# A minibinder against an archaeal nucleotidyltransferase domain

A proline in a loop just ahead of a helix marked the site on the target, an archaeal polymerase beta nucleotidyltransferase domain-containing protein. An 88-residue minibinder faced it with strands, a helix and a loop. The structures and outcomes here were all computed, and nothing was measured.

Target sequence: MKRPKYKIVQIEELKSVVDALFMQFSEIQIAYLYGSYAKELQNEFSDIDIGIVLENDFKESPLYFAKLCSKIEEIYSYKIEVDLRVINNSSPRFLFQVIKNARTLYVKDINFKDEYELKVMNQYLDIKPMLDEFDRISIQEVLGDEY

Starting binder: GVNKMTRYIYKVTLPNGYDIIATIDVKENLETKTKEVIENVVVTDKETGEVVDELTVDYIVDFNPQFTVLRLLERYPGKVELLEEIEN

Folding the sequences together gives this model.
């Protein structure tokens, strides 16, 4: 079976849709567009990667993310696929990559976003020397057989 | 007839203390060759037996959408069992 061809959505339109929807949910603090769409490398087979930061004490129901995906996809008559992640507990490496390359779709409070992104940066910098050493070792193993 | 209806009932056992019943109804209009797919997902707490969440999505599509049950399985490695396949 051939994969369906998704509608390629304009980022500014998506931002308007997501902003209007997410402002109705007080627990959502930030929504980031990341992946191929954020890099403007999307094609007709790309899903739309969205990472959300929820209020710290919010306990999401088991279908929380699926309900949000469905609400967005329904607006586009299911001609798109949204891959939505709650990123509160993601690794510092992943969070840094999201923030570095992201397009912001929704912000409840800009001061919270600034403080949150500073926190993520600091967490990443704490582990960066170790990550750089592992990456260096892996490159040496690929390029040479030295002990 | 003009319409063909198939119902699939799946049980998904998750490691996190929830059981899921996913019911997928596929209704095909044989004249227009269009499909309506209705997915109902019910989440129960394994210990209390209470329904803790439910979602119904009605897809009128010409392709295979990403079903809610599949999204759950991407996040939670669970065991899937086809309980019933009913054709009317």
């Amino acid at each position: 079976m051939k994969r369906p061809k998704y509608k390629i959505v304009q980022i500014e339109e998506l931002k308007s849709v997501v902003d209007a929807l997410f402002m109705q949910f007080s627990e959502i603090q930030i929504a980031y567009l990341y992946g191929s769409y954020a890099k403007e490398l999307q094609n007709e087979f790309s899903d739309i990667d969205i990472g959300i930061v929820l209020e710290n004490d919010f306990k999401e129901s088991p279908l929380y993310f699926a309900k949000l995906c469905s609400k967005i996809e329904e607006i586009y008559s299911y001609k798109i696929e949204v891959d939505l992640r709650v990123i509160n507990n993601s690794s510092p490496r992943f969070l840094f990559q999201v923030i570095k390359n992201a397009r912001t779709l929704y912000v409840k409070d800009i001061n919270f976003k600034d403080e949150y992104e500073l926190k993520v940066m600091n967490q990443y910098l704490d582990i960066k020397p170790m990550l750089d050493e592992f990456d260096r070792i892996s490159i040496q193993e690929v390029l040479g057989d030295e002990y | 007839g003009v319409n063909k209806m198939t119902r699939y009932i799946y049980k998904v056992t998750l490691p996190n203390g929830y059981d899921i019943i996913a019911t997928i109804d596929v209704k095909e209009n044989l004249e227009t060759k269009t499909k309506e797919v209705i997915e109902n997902v019910v989440v129960t707490d394994k210990e209390t037996g209470e329904v803790v969440d439910e979602l119904t999505v009605d897809y009128i599509v010409d392709f295979n959408p990403q079903f809610t049950v599949l999204r759950l399985l991407e996040r939670y490695p669970g065991k899937v069992e086809l309980l019933e396949e009913i054709e009317n």

Each mutant was built on, and compared with, the best binder so far, called the working design.

## 1. F to R at position 67 and E to K at position 74

With both replacements introduced, predicted binding was far tighter. Neither helix position had touched the target consistently. Now R67 formed a salt bridge with target E73 and hydrogen-bonded to the backbone of target I80, while K74 paired with target D83, which binder R75 released. Charge complementarity probably helped, though the two effects could not be separated here. Both were carried forward.

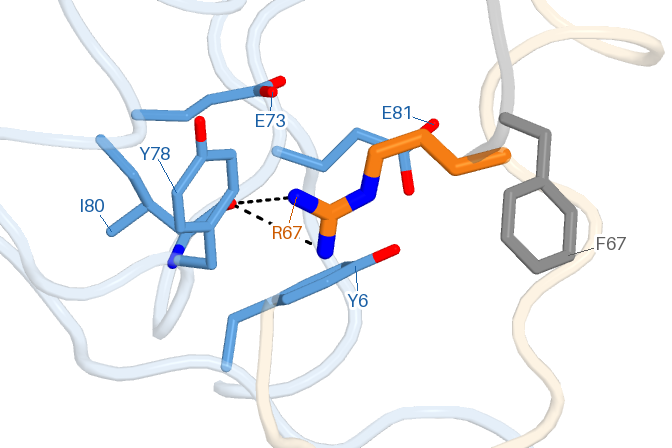
F to R at position 67 near target E73, Y78 and I80, with the old side chain gray, the new one orange and target residues blue. These views use one predicted model apiece and draw its polar contacts as dashes; the text goes by what most predictions agree on, which may be fewer bonds.

## 2. V to L at position 57

Binding-wise, this mutant was predicted to be improved. On the fourth strand, valine had only grazed target S70 and Y78. Leucine rested against S70, presumably through its longer reach, and joined the working design.

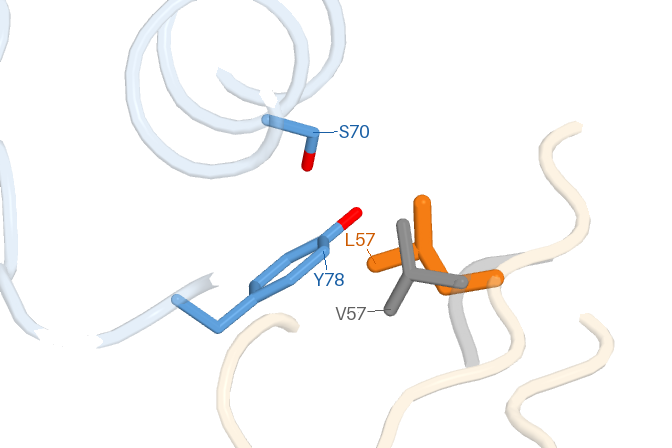
V to L at position 57, beside target S70 and Y78.

## 3. D to F at position 53

Once phenylalanine was introduced, predicted binding became far weaker, with no reliable placement of the binder. This strand aspartate had hydrogen-bonded to target S61 and the L63 backbone and paired with target K67. An aromatic ring could supply none of that polar chemistry.

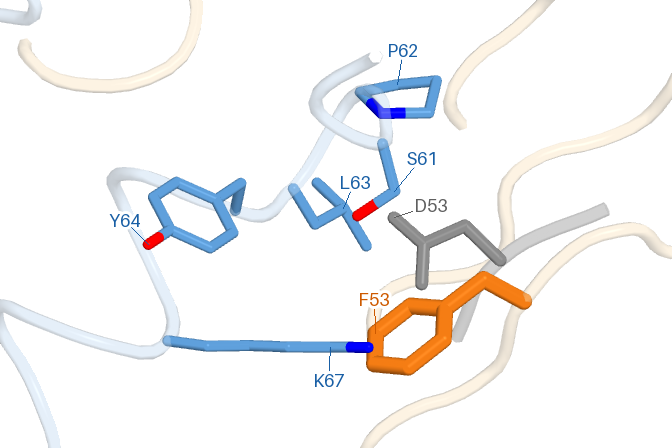
D to F at position 53, overlaid on the earlier pose near target S61, L63 and K67.

## 4. D to E at position 53 and R to F at position 67

The predicted consequence was weakened binding. Glutamate kept the aspartate's polar partners but stopped packing against target P62. Phenylalanine gave up the salt bridge to target E73 and lay against target M1 and P4. The binder shifted, and neither replacement could be blamed alone.

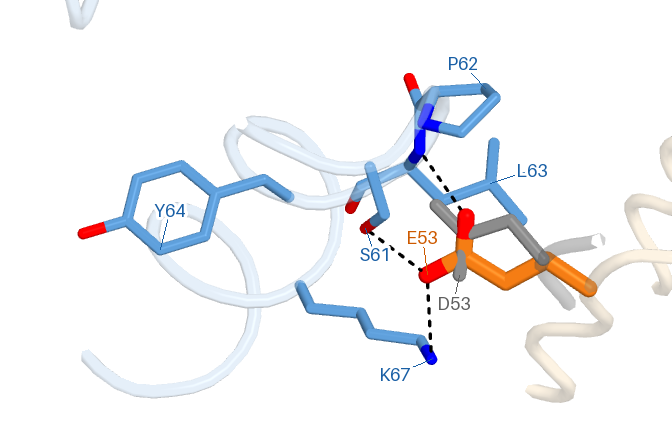
D to E at position 53, with target S61, P62, L63 and K67.

## 5. Y to F at position 18

The computed verdict was a loss. Both rings reached target P62 from the second strand, but binder D53 lost its packing against that proline, and binder L72 left target F65. The hydroxyl may have helped indirectly, since it had no evident target partner.

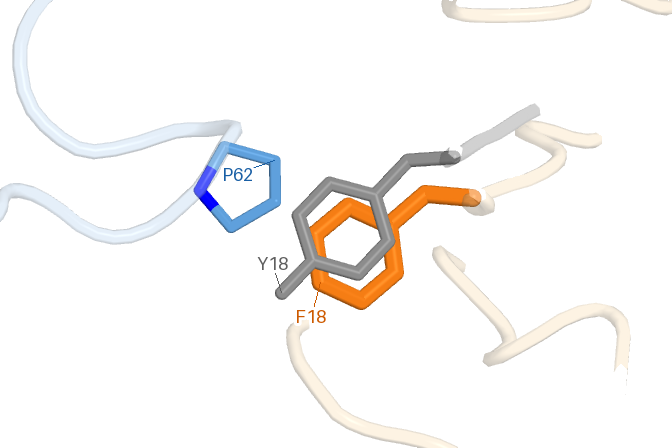
Y to F at position 18, beside target P62.

## 6. R to M at position 75

With methionine at this helix position, modelled binding was looser. It still touched target F65, but binder L72 lost that contact and binder K74 lost a salt bridge to target D47. Hydrophobic packing alone apparently could not stand in for arginine.

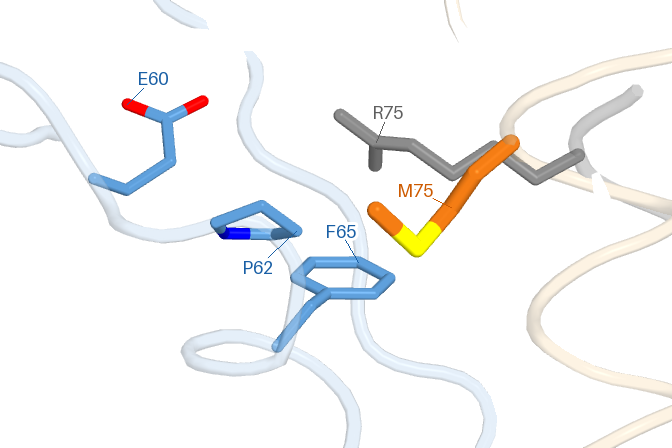
R to M at position 75, near target E60, P62 and F65.

## 7. V to L at position 43

In predicted binding, this mutant was severely impaired. Valine on the third strand had nestled against target P62 and L63, whereas leucine yielded no trustworthy complex. There was probably no room for a longer side chain.

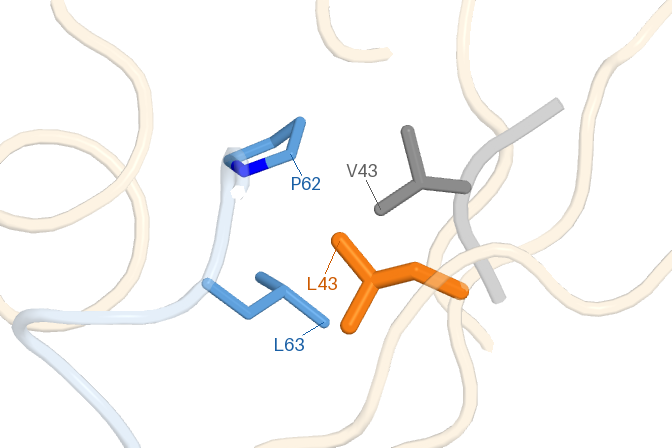
V to L at position 43, superimposed on the earlier pose beside target P62 and L63.

## 8. L to Y at position 55

Once tyrosine was in place, the model gave a far weaker binder with no dependable orientation. Leucine on the fourth strand had lain against A66 and K67 of the target helix, where a large ring likely did not fit.

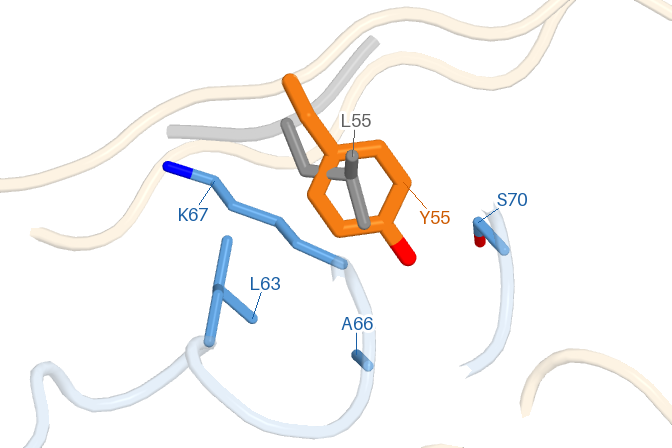
L to Y at position 55, with target L63, A66, K67 and S70.

## 9. R to K at position 67

The computed consequence was weakened binding. Lysine kept the salt bridge to target E73 but lost the hydrogen bonds to the target backbone at Y78 and I80. In this arrangement, arginine's branched head seemed to offer more than charge.

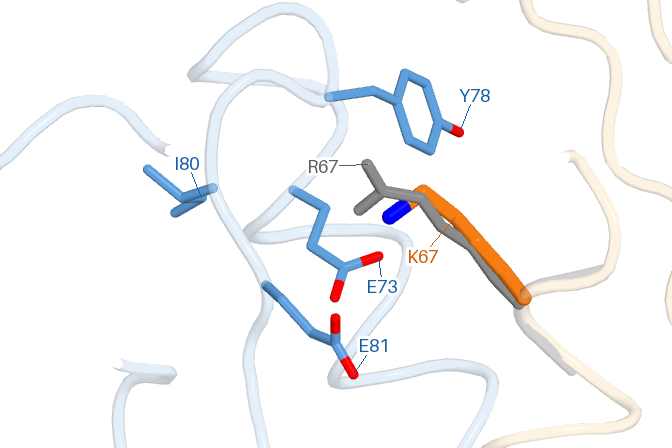
R to K at position 67, near target E73, Y78 and I80.

## 10. F to K at position 63

The predicted verdict was neutral, so phenylalanine stayed. Its ring had reached from a loop to target P4, Y6 and K79, while lysine found no lasting partner. That packing appeared dispensable.

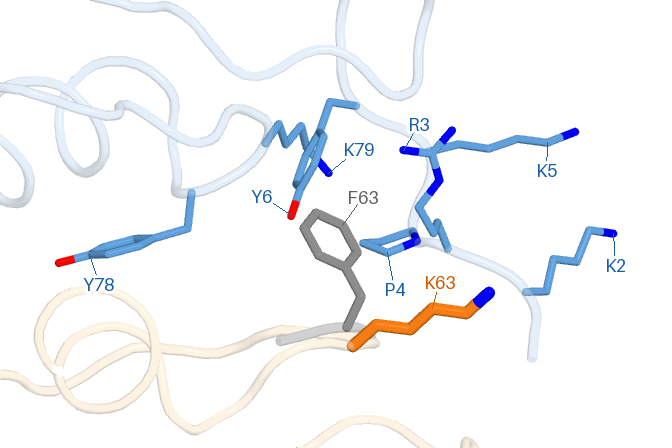
F to K at position 63, near target P4, Y6 and K79.

## 11. E to A at position 39

With alanine introduced, predicted binding was tighter, and the replacement was kept. Neither side chain at this strand position engaged the target steadily, so direct contacts did not explain the gain. Elsewhere, binder V52 met target P62 and binder R67 reached target P4 and Y6, while binder L57 left target S70.

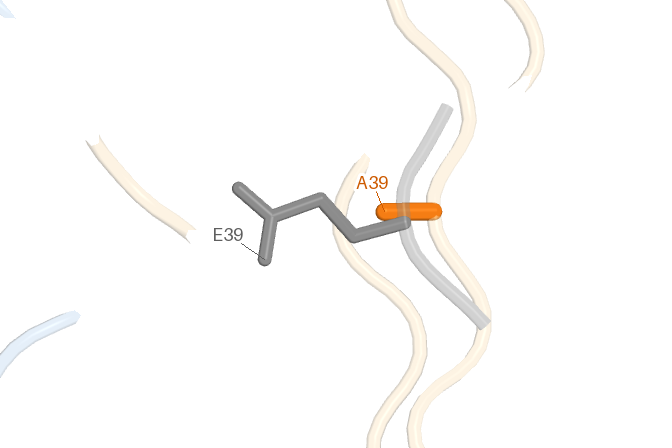
E to A at position 39, with no target residue close enough to draw.

## 12. F to P at position 63

Binding-wise, the proline mutant was predicted to be impaired. Both residues touched target P4, leaving no obvious cause in the contacts. Since lysine had been tolerated, proline's constraint on the loop backbone was a plausible culprit.

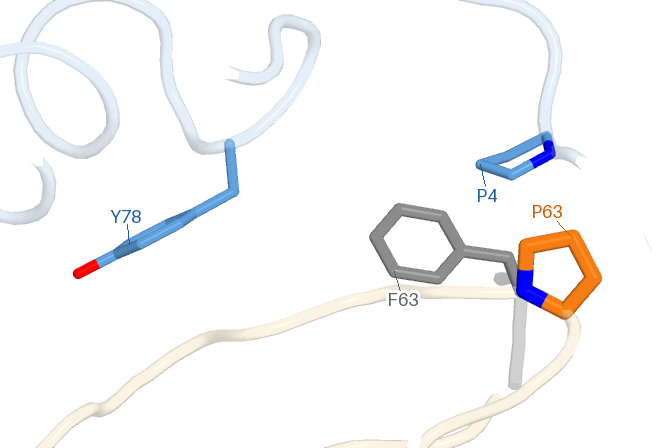
F to P at position 63, beside target P4 and Y78.

## 13. L to D at position 55

Once aspartate was introduced, the binder became far weaker in the prediction. It shifted, and position 55 kept contact with target K67 but lost target A66. Taken with the tyrosine result, this suggested a need for a medium-sized aliphatic side chain, despite the nearby positive charge.

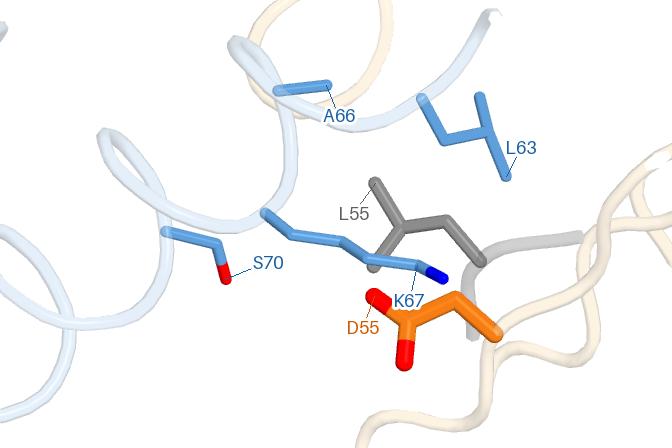
L to D at position 55, with target A66 and K67.

## 14. V to I at position 80

The expected consequence was preserved binding. Neither residue at this loop position made sustained contact with the target, so an extra carbon presumably mattered little. Valine remained.

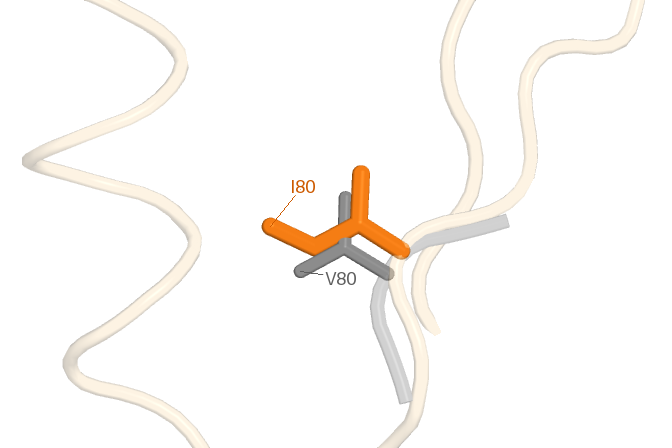
V to I at position 80, with no target residue within drawing range.

## 15. V to K at position 43

The computed verdict was a large loss, and no credible complex emerged. Like leucine, lysine probably overfilled the space against target P62 and L63, and it also brought charge to a nonpolar patch.

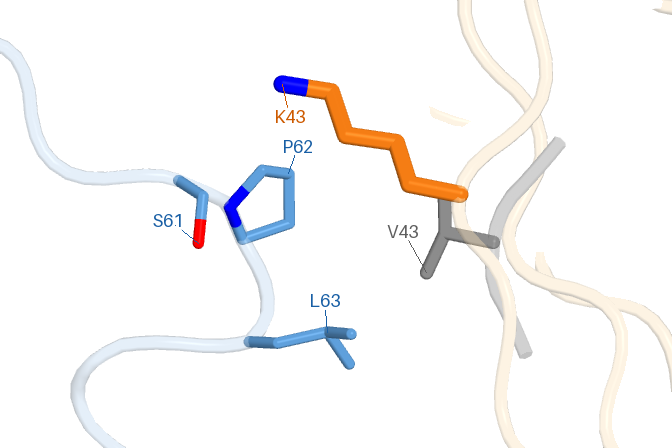
V to K at position 43, laid onto the earlier pose near target S61, P62 and L63.

## 16. R to F at position 67

With phenylalanine restored on its own, predicted binding was far looser. By now arginine hydrogen-bonded to target Y6 and paired with target E81, whereas the ring merely lay against target M1, R3 and P4. This isolated the value of R67 in the working design, and pointed to its polar contacts as the reason.

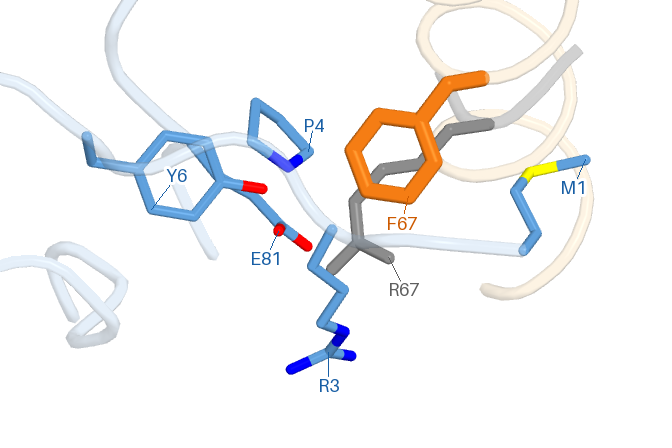
R to F at position 67, near target M1, R3, P4, Y6 and E81.

## 17. R to K at position 67

In predicted binding, this mutant was essentially unchanged, and arginine stayed. Lysine lost the hydrogen bond to target Y6 but retained the contacts with target P4 and E81. Unlike in mutant 9, there were no bonds to the target backbone to lose, which may explain the different outcome.

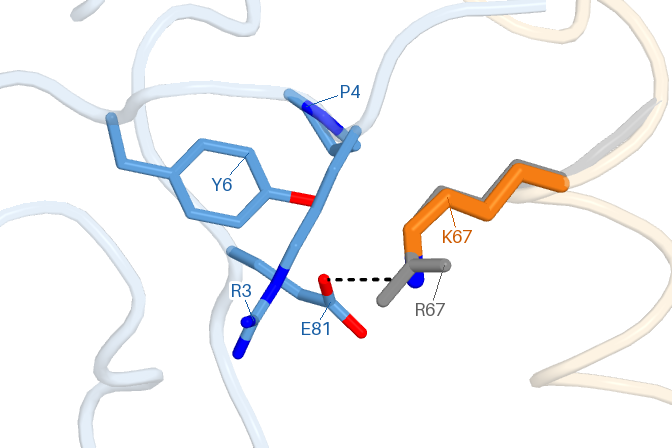
R to K at position 67, beside target P4, Y6 and E81.

## The final design

The best design was mutant 11, predicted to bind far better than the start through a confidently modelled interface. It carried E to A at position 39, V to L at position 57, F to R at position 67 and E to K at position 74.

Final binder: GVNKMTRYIYKVTLPNGYDIIATIDVKENLETKTKEVIANVVVTDKETGEVVDELTLDYIVDFNPQRTVLRLLKRYPGKVELLEEIEN

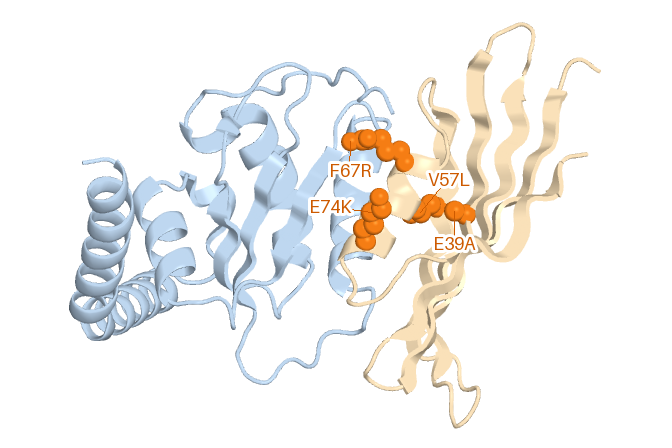
The whole final complex, with the target pale blue, the binder pale orange and side chains that differ from the start as orange spheres.

## What this target wanted

The predictions favored a close fit along the target's P62 to K67 stretch: a compact valine at binder position 43, leucine at 55, tyrosine over phenylalanine at 18, and aspartate at 53 to meet target S61, the L63 backbone and K67. On the binder helix, they favored positive charge facing the target's acidic residues. Arginine outdid methionine at 75 and was the most dependable choice at 67, where lysine matched it in only one setting. Leucine at 57 and alanine at 39 were also preferred, although neither held a steady contact in the final complex.

The changes to avoid, by these predictions, were longer side chains at 43, aromatic rings at 53, 55 or 67, aspartate at 55 and proline at 63.